# A nanobody against a Pseudomonadota peroxidase, one side chain at a time

The surface our binder covers is mostly helical: a patch of greasy and polar side chains, with a few charges and a short stretch of loop alongside. It belongs to a peroxidase from Pseudomonadota, and our sequence may be just one domain of that protein.

Here is the target: MRGLKLSQLAGTWSRDQNFIAFLNATVSTGFGLGPDQRDPADHIRSTCRVASRRDLDTDPQAAITFDVAIRKPYMRWAEQCRNNPN

And here is the starting binder, a 124-residue nanobody: QVQLVESGGGLVQPGGSLRLSCAASGFTISDYAMGWFRQDPGKEREFVAALGDYGGITAYADSVKGRFTISRDNAKNTLYLQMNNPKPEDTAVYYCARITVGNTGSGYRFEFYWGQGTQVTVSS

Co-folded model of the target and the binder:
Amino acid sequence: MRGLKLSQLAGTWSRDQNFIAFLNATVSTGFGLGPDQRDPADHIRSTCRVASRRDLDTDPQAAITFDVAIRKPYMRWAEQCRNNPN
Amino acid sequence: QVQLVESGGGLVQPGGSLRLSCAASGFTISDYAMGWFRQDPGKEREFVAALGDYGGITAYADSVKGRFTISRDNAKNTLYLQMNNPKPEDTAVYYCARITVGNTGSGYRFEFYWGQGTQVTVSS
Repeated sequence: MRGLKLSQLAGTWSRDQNFIAFLNATVSTGFGLGPDQRDPADHIRSTCRVASRRDLDTDPQAAITFDVAIRKPYMRWAEQCRNNPN
Repeated sequence: QVQLVESGGGLVQPGGSLRLSCAASGFTISDYAMGWFRQDPGKEREFVAALGDYGGITAYADSVKGRFTISRDNAKNTLYLQMNNPKPEDTAVYYCARITVGNTGSGYRFEFYWGQGTQVTVSS
């Protein structure tokens, strides 16, 4: 994950089962990759108020929002899950 | 006990420079997004600059872009705002803030832990 552009990180996490689990646990149920499920990529875009993931690489305020509202909470949640595997 | 203490404020002439400092204690500054805000009496606090904890991300208000630079020194656990070419409209109380989010079922909300503030006055 270190060294990736934010747009690449957002794209990777949008398809990642651990990130999807994070969203279902902390935001709302119904996130997934199926046609009837809530799209994680849409959640990232609406949270950061951007039209495209690439805006995370060019809009500094969107980048800070992604860092604070998506990346840090997810990394904290993932750390908690590793420390409490049961 | 989280604490943020701003310093370096004072009187500066237009076109000069001033560096604000924010010494943090009770937490490691590099683990959080940090920011500078400013406030005129009777108005809401206005965003000035922010520094994320991933990849050196910085954000600036349009009114200060190109003139102000946010940075940090992790060894000193201190956040800085370098104010170059200040203008009279930059006169305000400047606050350092730690920026986090509250967890809600319907979205997110920025949460701020504020310092005490330092006055900057730009005069001609």

Every structure and every effect on binding we discuss is computed, not measured. Residues are numbered sequentially along each chain, without an antibody numbering scheme. Each round makes one mutation in the best design so far, and CDR1, CDR2 and CDR3 are the binder's three variable loops.

## Round 1: p.Asp53Gly

We begin in CDR2. The binder's Asp53 forms salt bridges with the target's Arg71 and Lys72, and makes a backbone hydrogen bond to the target's Asp67, whose like charge lies close by.

Here's what p.Asp53Gly does to this binder: it lowers predicted affinity. The variant has no reliable placement on the target. Glycine removes the like charge, but also the salt bridges, which probably matter more.

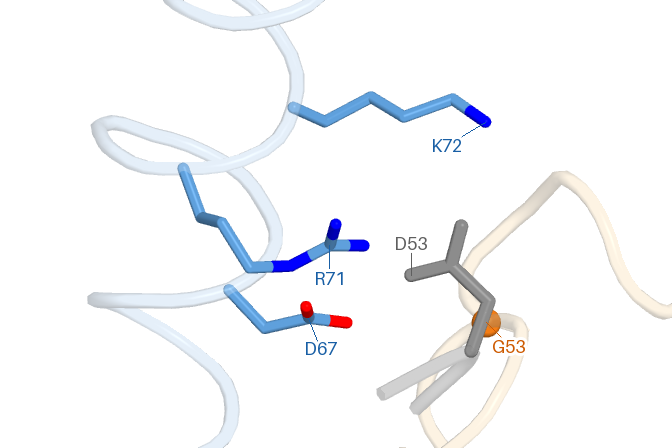
The p.Asp53Gly variant is laid onto the earlier pose by the target's Asp67, Arg71 and Lys72, with the old side chain gray, the new one orange and target residues blue. Throughout, dashed lines are the polar contacts of just the one model drawn; the description keeps to bonds found in a majority of the models.

## Round 2: p.Tyr108Ser

Over in CDR3, Tyr108 rests against the target's Thr47, Thr65 and Ala69, and hydrogen-bonds to the backbone of Thr47.

The complex with the p.Tyr108Ser variant is predicted to be weaker than with the starting design, and its geometry is uncertain. Serine keeps a hydroxyl, but presumably lacks the reach and the broad face of the ring.

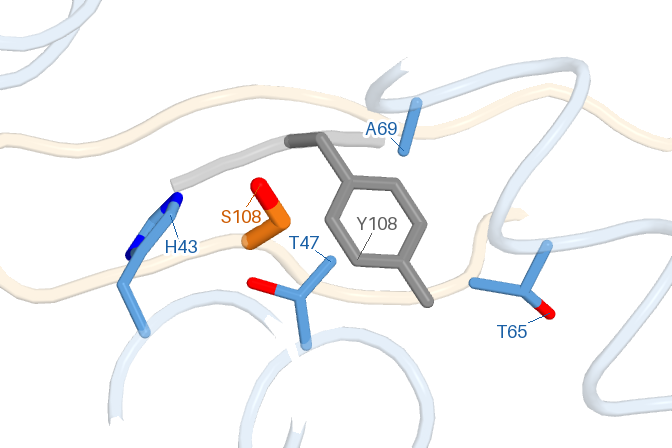
Here we see p.Tyr108Ser with the target's His43, Thr47, Thr65 and Ala69.

## Round 3: p.Ser106Gln

Ser106, in the same loop, has no consistent contact with the target.

What is modeled here is p.Ser106Gln, and it appears to impair binding. No dependable pose emerges, and the contacts offer no explanation.

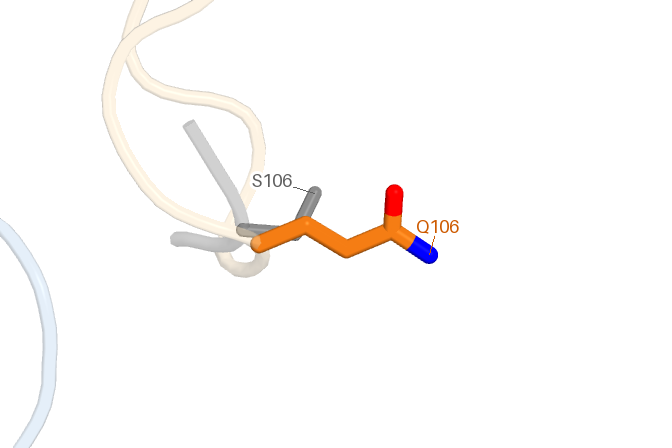
This is p.Ser106Gln, with no target residue near enough to draw.

## Round 4: p.Gly52Arg

Back in CDR2, Gly52 only grazes the target's Ile64 and Asp67.

The p.Gly52Arg variant's predicted grip is looser than before, and where it sits is unclear. You might imagine arginine pairing with Asp67, but a long, charged side chain may be hard to accommodate beside the greasy Ile64.

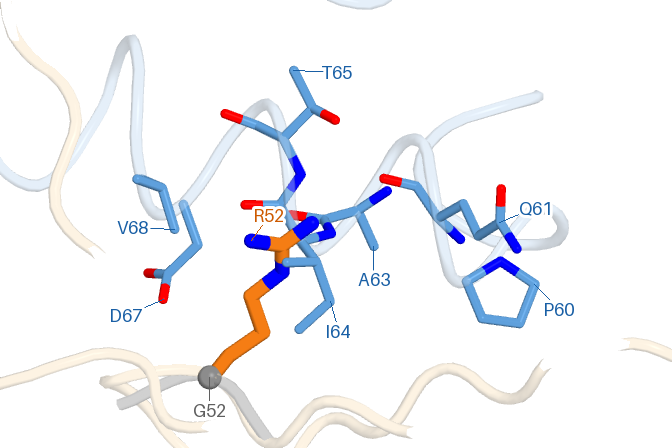
The p.Gly52Arg variant is overlaid on the earlier pose, near target residues including Ala63, Ile64 and Asp67.

## Round 5: p.Tyr54Val

Tyr54 of CDR2 lies against the target's Leu6 and Arg71, and hydrogen-bonds to the backbone of Leu4.

Carrying p.Tyr54Val, the binder is expected to bind worse than the best design so far. It finds no convincing position. Valine is greasy, but offers neither a ring nor a hydroxyl, and this spot probably uses both.

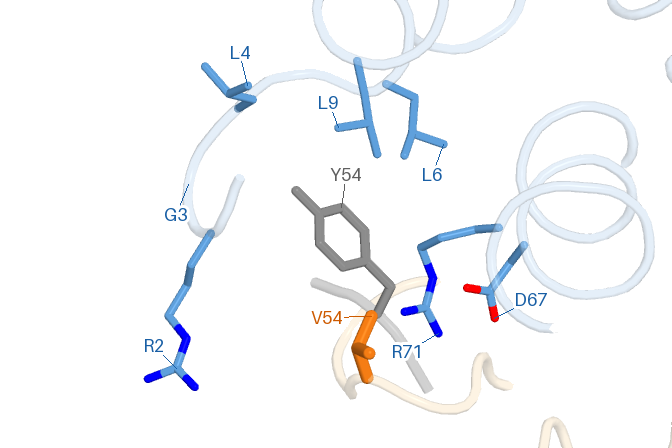
The p.Tyr54Val variant is set on the earlier pose, with the target's Leu4, Leu6, Leu9 and Arg71 among the residues drawn.

## Round 6: p.Thr58Ser

Thr58, also in CDR2, just brushes the target's Pro60.

Here's what p.Thr58Ser does in the model: it lowers affinity. The pose becomes uncertain, and so faint a contact doesn't tell us why one methyl group should matter.

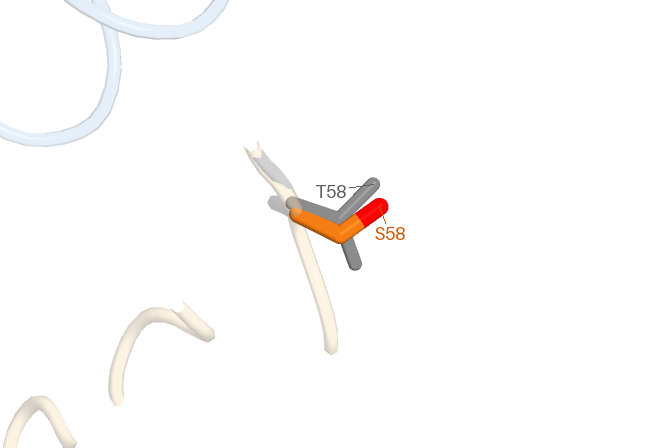
The p.Thr58Ser variant is superimposed on the earlier pose, with no target residue close enough to show.

## Round 7: p.Val101Trp

Val101 in CDR3 nestles against the target's Val68 and Ala69.

The target is predicted to bind the p.Val101Trp variant less tightly than the best design so far. We get no trustworthy arrangement of the two chains. Most likely, tryptophan is too bulky for a spot that valine already fits.

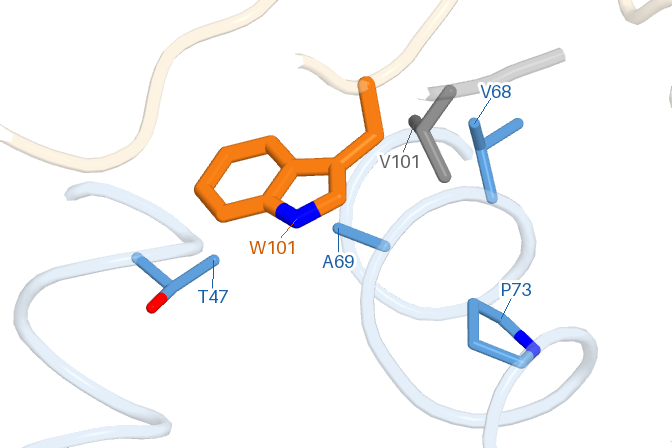
Here is p.Val101Trp beside the target's Thr47, Val68, Ala69 and Pro73.

## Round 8: p.Ile57Asp

Ile57 in CDR2 touches the target's Leu6, Ala63, Ile64 and Asp67.

This time we model p.Ile57Asp, and it appears to weaken binding, leaving the placement in doubt. Aspartate would bring a negative charge among greasy side chains and next to another aspartate, both plausible penalties.

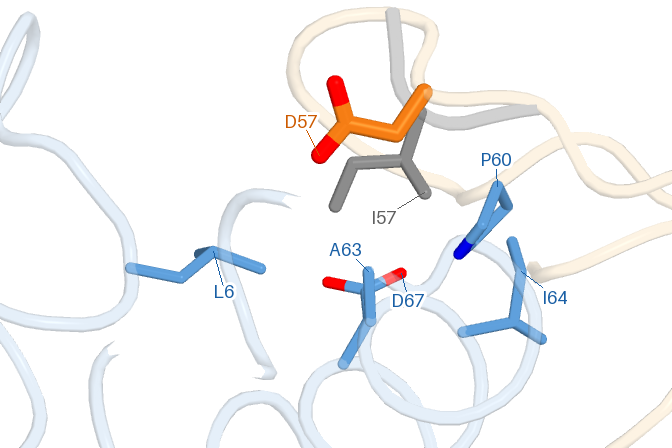
The p.Ile57Asp variant is laid over the earlier pose, by the target's Leu6, Pro60, Ala63, Ile64 and Asp67.

## Round 9: p.Gly52Leu

We return to the binder's Gly52, with its glancing contacts to the target's Ile64 and Asp67.

The p.Gly52Leu variant's computed grip is far tighter than before, so it becomes the best design so far. Leu52 settles against the target's Ala63, Ile64 and Asp67. It seems to fill space that glycine leaves empty, without the charge that arginine brings.

The neighbors adjust too. The binder's Phe47 trades the target's Gln61 for Pro60 and Ile64, and its Ile57 lets go of Asp67. The binder's Asp53 now leans on Arg71 and no longer has Asp67's charge close by.

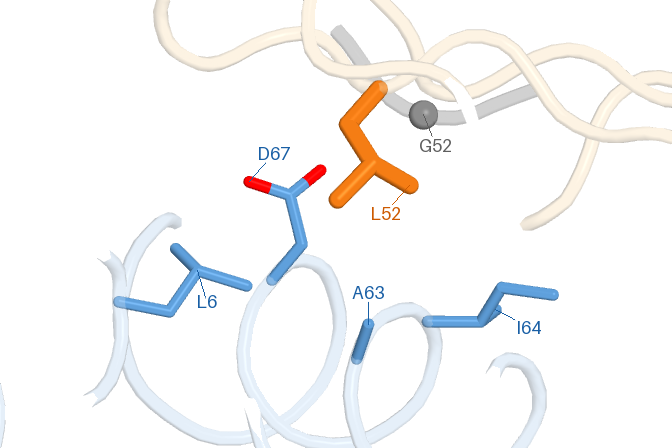
We see p.Gly52Leu with the target's Leu6, Ala63, Ile64 and Asp67.

## Round 10: p.Leu52Lys

Now we work from the Leu52 design, where that side chain covers the target's Ala63, Ile64 and Asp67.

Carrying p.Leu52Lys, the binder is predicted to bind far worse, and has no well-defined pose. Like arginine, lysine probably puts a charge where a nonpolar group is preferred.

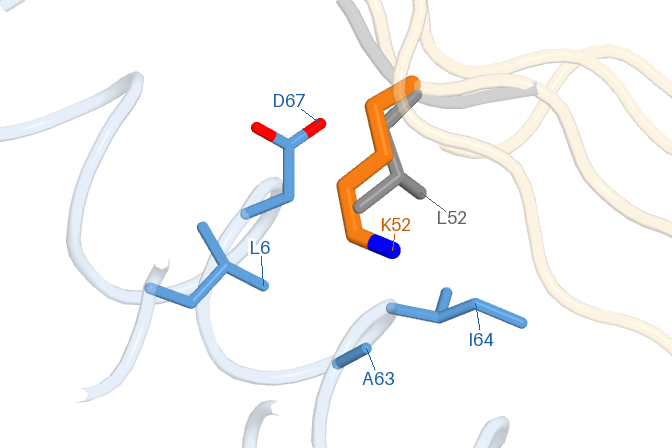
The p.Leu52Lys variant is overlaid on the earlier pose, by the target's Leu6, Ala63, Ile64 and Asp67.

## Round 11: p.Phe110Gly

Phe110 in CDR3 spreads its ring over the target's Ile64, Thr65 and Val68.

Here's what p.Phe110Gly does: it sharply lowers predicted affinity. The model cannot place the variant with confidence. Deleting the ring presumably leaves this largely greasy stretch of helix uncovered.

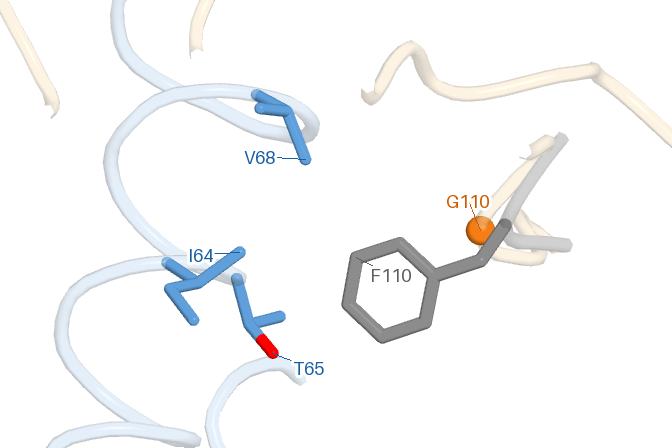
The p.Phe110Gly variant is set on the earlier pose, next to the target's Ile64, Thr65 and Val68.

## Round 12: p.Val101Leu

The binder's Val101 still touches the target's Val68 and Ala69.

The complex with the p.Val101Leu variant is computed to be less tight than with the best design so far. Leucine keeps Ala69 but loses Val68. Together with the tryptophan result, this suggests that valine's compact shape matters, beyond being hydrophobic.

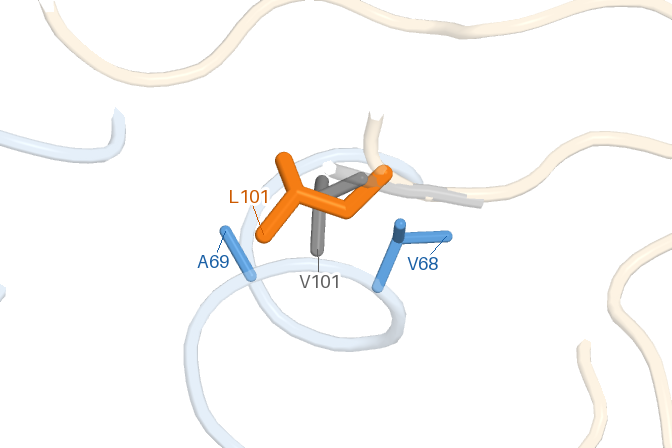
This view shows p.Val101Leu with the target's Val68 and Ala69.

## Round 13: p.Asp53Arg

The binder's Asp53 has its salt bridges to the target's Arg71 and Lys72, rests on Arg71, and keeps its backbone hydrogen bond to Asp67.

What is modeled now is p.Asp53Arg, and it appears to impair binding severely. No credible pose remains. Like glycine, arginine forfeits the salt bridges, and it probably adds repulsion from the two positive residues.

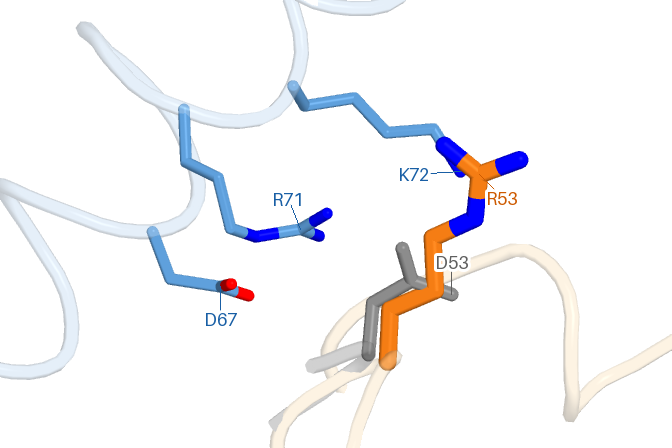
The p.Asp53Arg variant is superimposed on the earlier pose, near the target's Asp67, Arg71 and Lys72.

## Round 14: p.Phe110Asn

We come back to the binder's Phe110, lying across the target's Ile64, Thr65 and Val68.

The p.Phe110Asn variant's predicted grip is far looser than before, and its position is unresolved. Neither glycine nor a small amide stands in for the ring, so a broad nonpolar face is probably what counts.

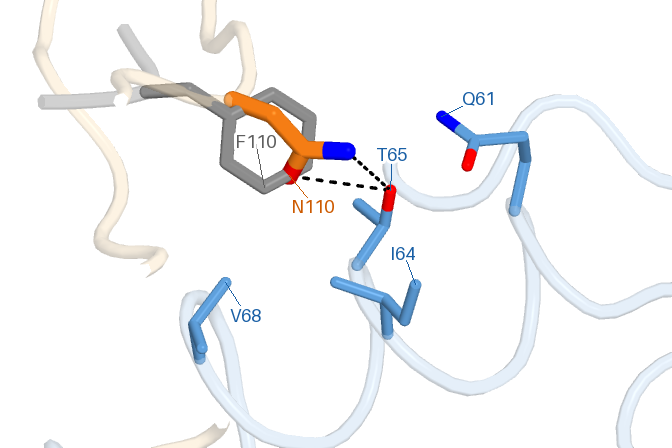
Here is p.Phe110Asn with the target's Gln61, Ile64, Thr65 and Val68.

## Round 15: p.Tyr54Met

In the current design, Tyr54 hydrogen-bonds to the backbone of the target's Met1 and Leu4, and touches Leu4, Leu6, Leu9 and Arg71.

Carrying p.Tyr54Met, the binder is expected to bind far worse, with no reliable docking geometry. Methionine is longer than valine, but it too lacks the ring and hydroxyl, which likely explains both results.

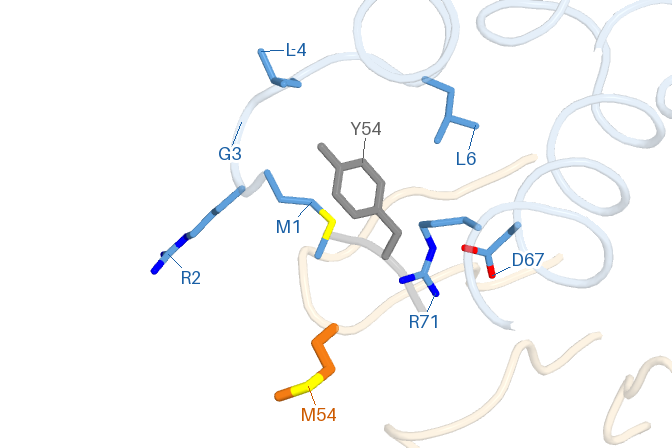
The p.Tyr54Met variant is laid onto the earlier pose, by target residues including Met1, Leu4, Leu6 and Arg71.

## Round 16: p.Ala50Phe

Ala50 in CDR2 sets its methyl group against the target's Ile64.

Here's what p.Ala50Phe does to this binder: it raises predicted affinity, giving us a new best design so far. Phe50 keeps Ile64 and also reaches the target's Pro60, so the gain plausibly comes from covering more nonpolar surface.

There are trade-offs. The binder's Phe47 and Phe110 both give up Ile64. Its Asp53 stops leaning on Arg71, though the salt bridge stays, and is again near the charge of the target's Asp67.

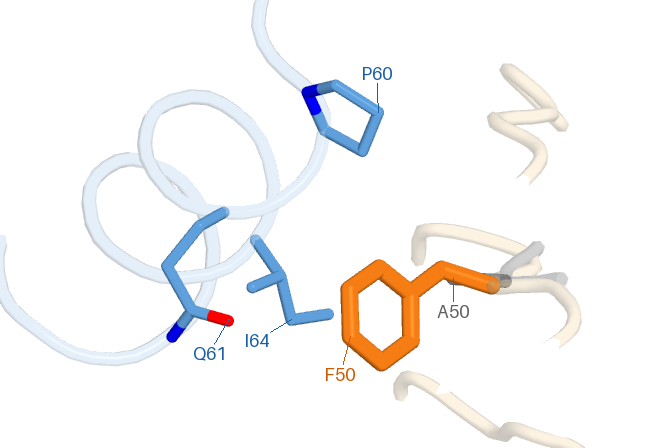
We see p.Ala50Phe with the target's Pro60, Gln61 and Ile64.

## Round 17: p.Leu52Lys

With Phe50 now in place, the binder's Leu52 still meets the target's Ala63, Ile64 and Asp67.

The complex with this p.Leu52Lys variant is predicted to be far weaker than with the best design so far. Again the pose is uncertain, and the added ring doesn't seem to make a charge here tolerable.

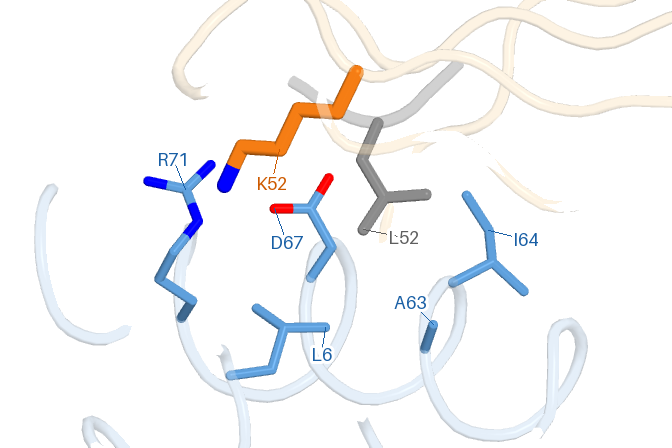
This p.Leu52Lys variant is overlaid on the earlier pose, by the target's Leu6, Ala63, Ile64, Asp67 and Arg71.

## Round 18: p.Tyr32Arg

Tyr32, in CDR1, makes only light contact with the target's Lys72.

Here we model p.Tyr32Arg, and it appears to impair binding greatly. Arg32 puts a positive charge near Lys72, so repulsion is the likely cause. Elsewhere, the binder's Phe110 regains the target's Ile64, while its Tyr54 stops packing against Leu4.

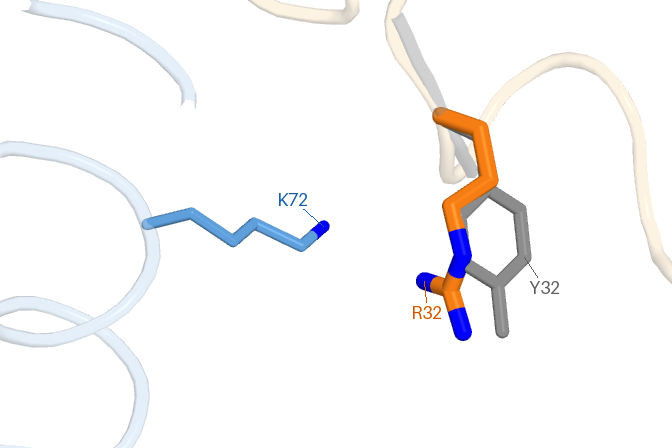
This is p.Tyr32Arg beside the target's Lys72.

## What this target wants

The best design overall carries p.Gly52Leu and p.Ala50Phe. Its modeled interface is confident, and it is predicted to bind far better than the starting nanobody.

Here is its sequence: QVQLVESGGGLVQPGGSLRLSCAASGFTISDYAMGWFRQDPGKEREFVAFLLDYGGITAYADSVKGRFTISRDNAKNTLYLQMNNPKPEDTAVYYCARITVGNTGSGYRFEFYWGQGTQVTVSS

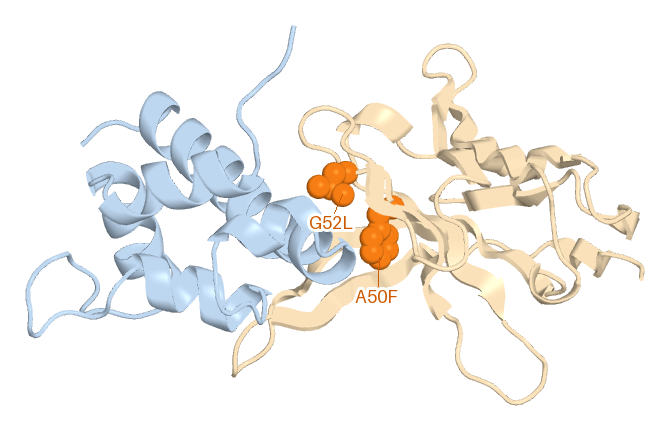
The whole final complex shows the target in pale blue and the binder in pale orange, with side chains that differ from the start as orange spheres.

So what do the predictions favor? First, nonpolar cover for the target's helix from Pro60 to Ala69. On the binder, that means leucine at 52 and phenylalanine at 50 around the target's Ile64, a ring at 110 over Thr65 and Val68, and a compact valine at 101. Binder position 57 does better with isoleucine than aspartate.

Second, they favor tyrosines at binder positions 54 and 108, each combining ring contacts with a hydrogen bond to the target's backbone, at Leu4 and Thr47 respectively. Third, they favor an acid at 53, facing the target's Arg71 and Lys72.

They disfavor positive charge at binder positions 32, 52 and 53, extra bulk at 101, and giving up the rings at 54, 108 and 110. They also prefer the original Thr58 and Ser106 to the replacements tried, so even a residue with little or no target contact isn't automatically free to change.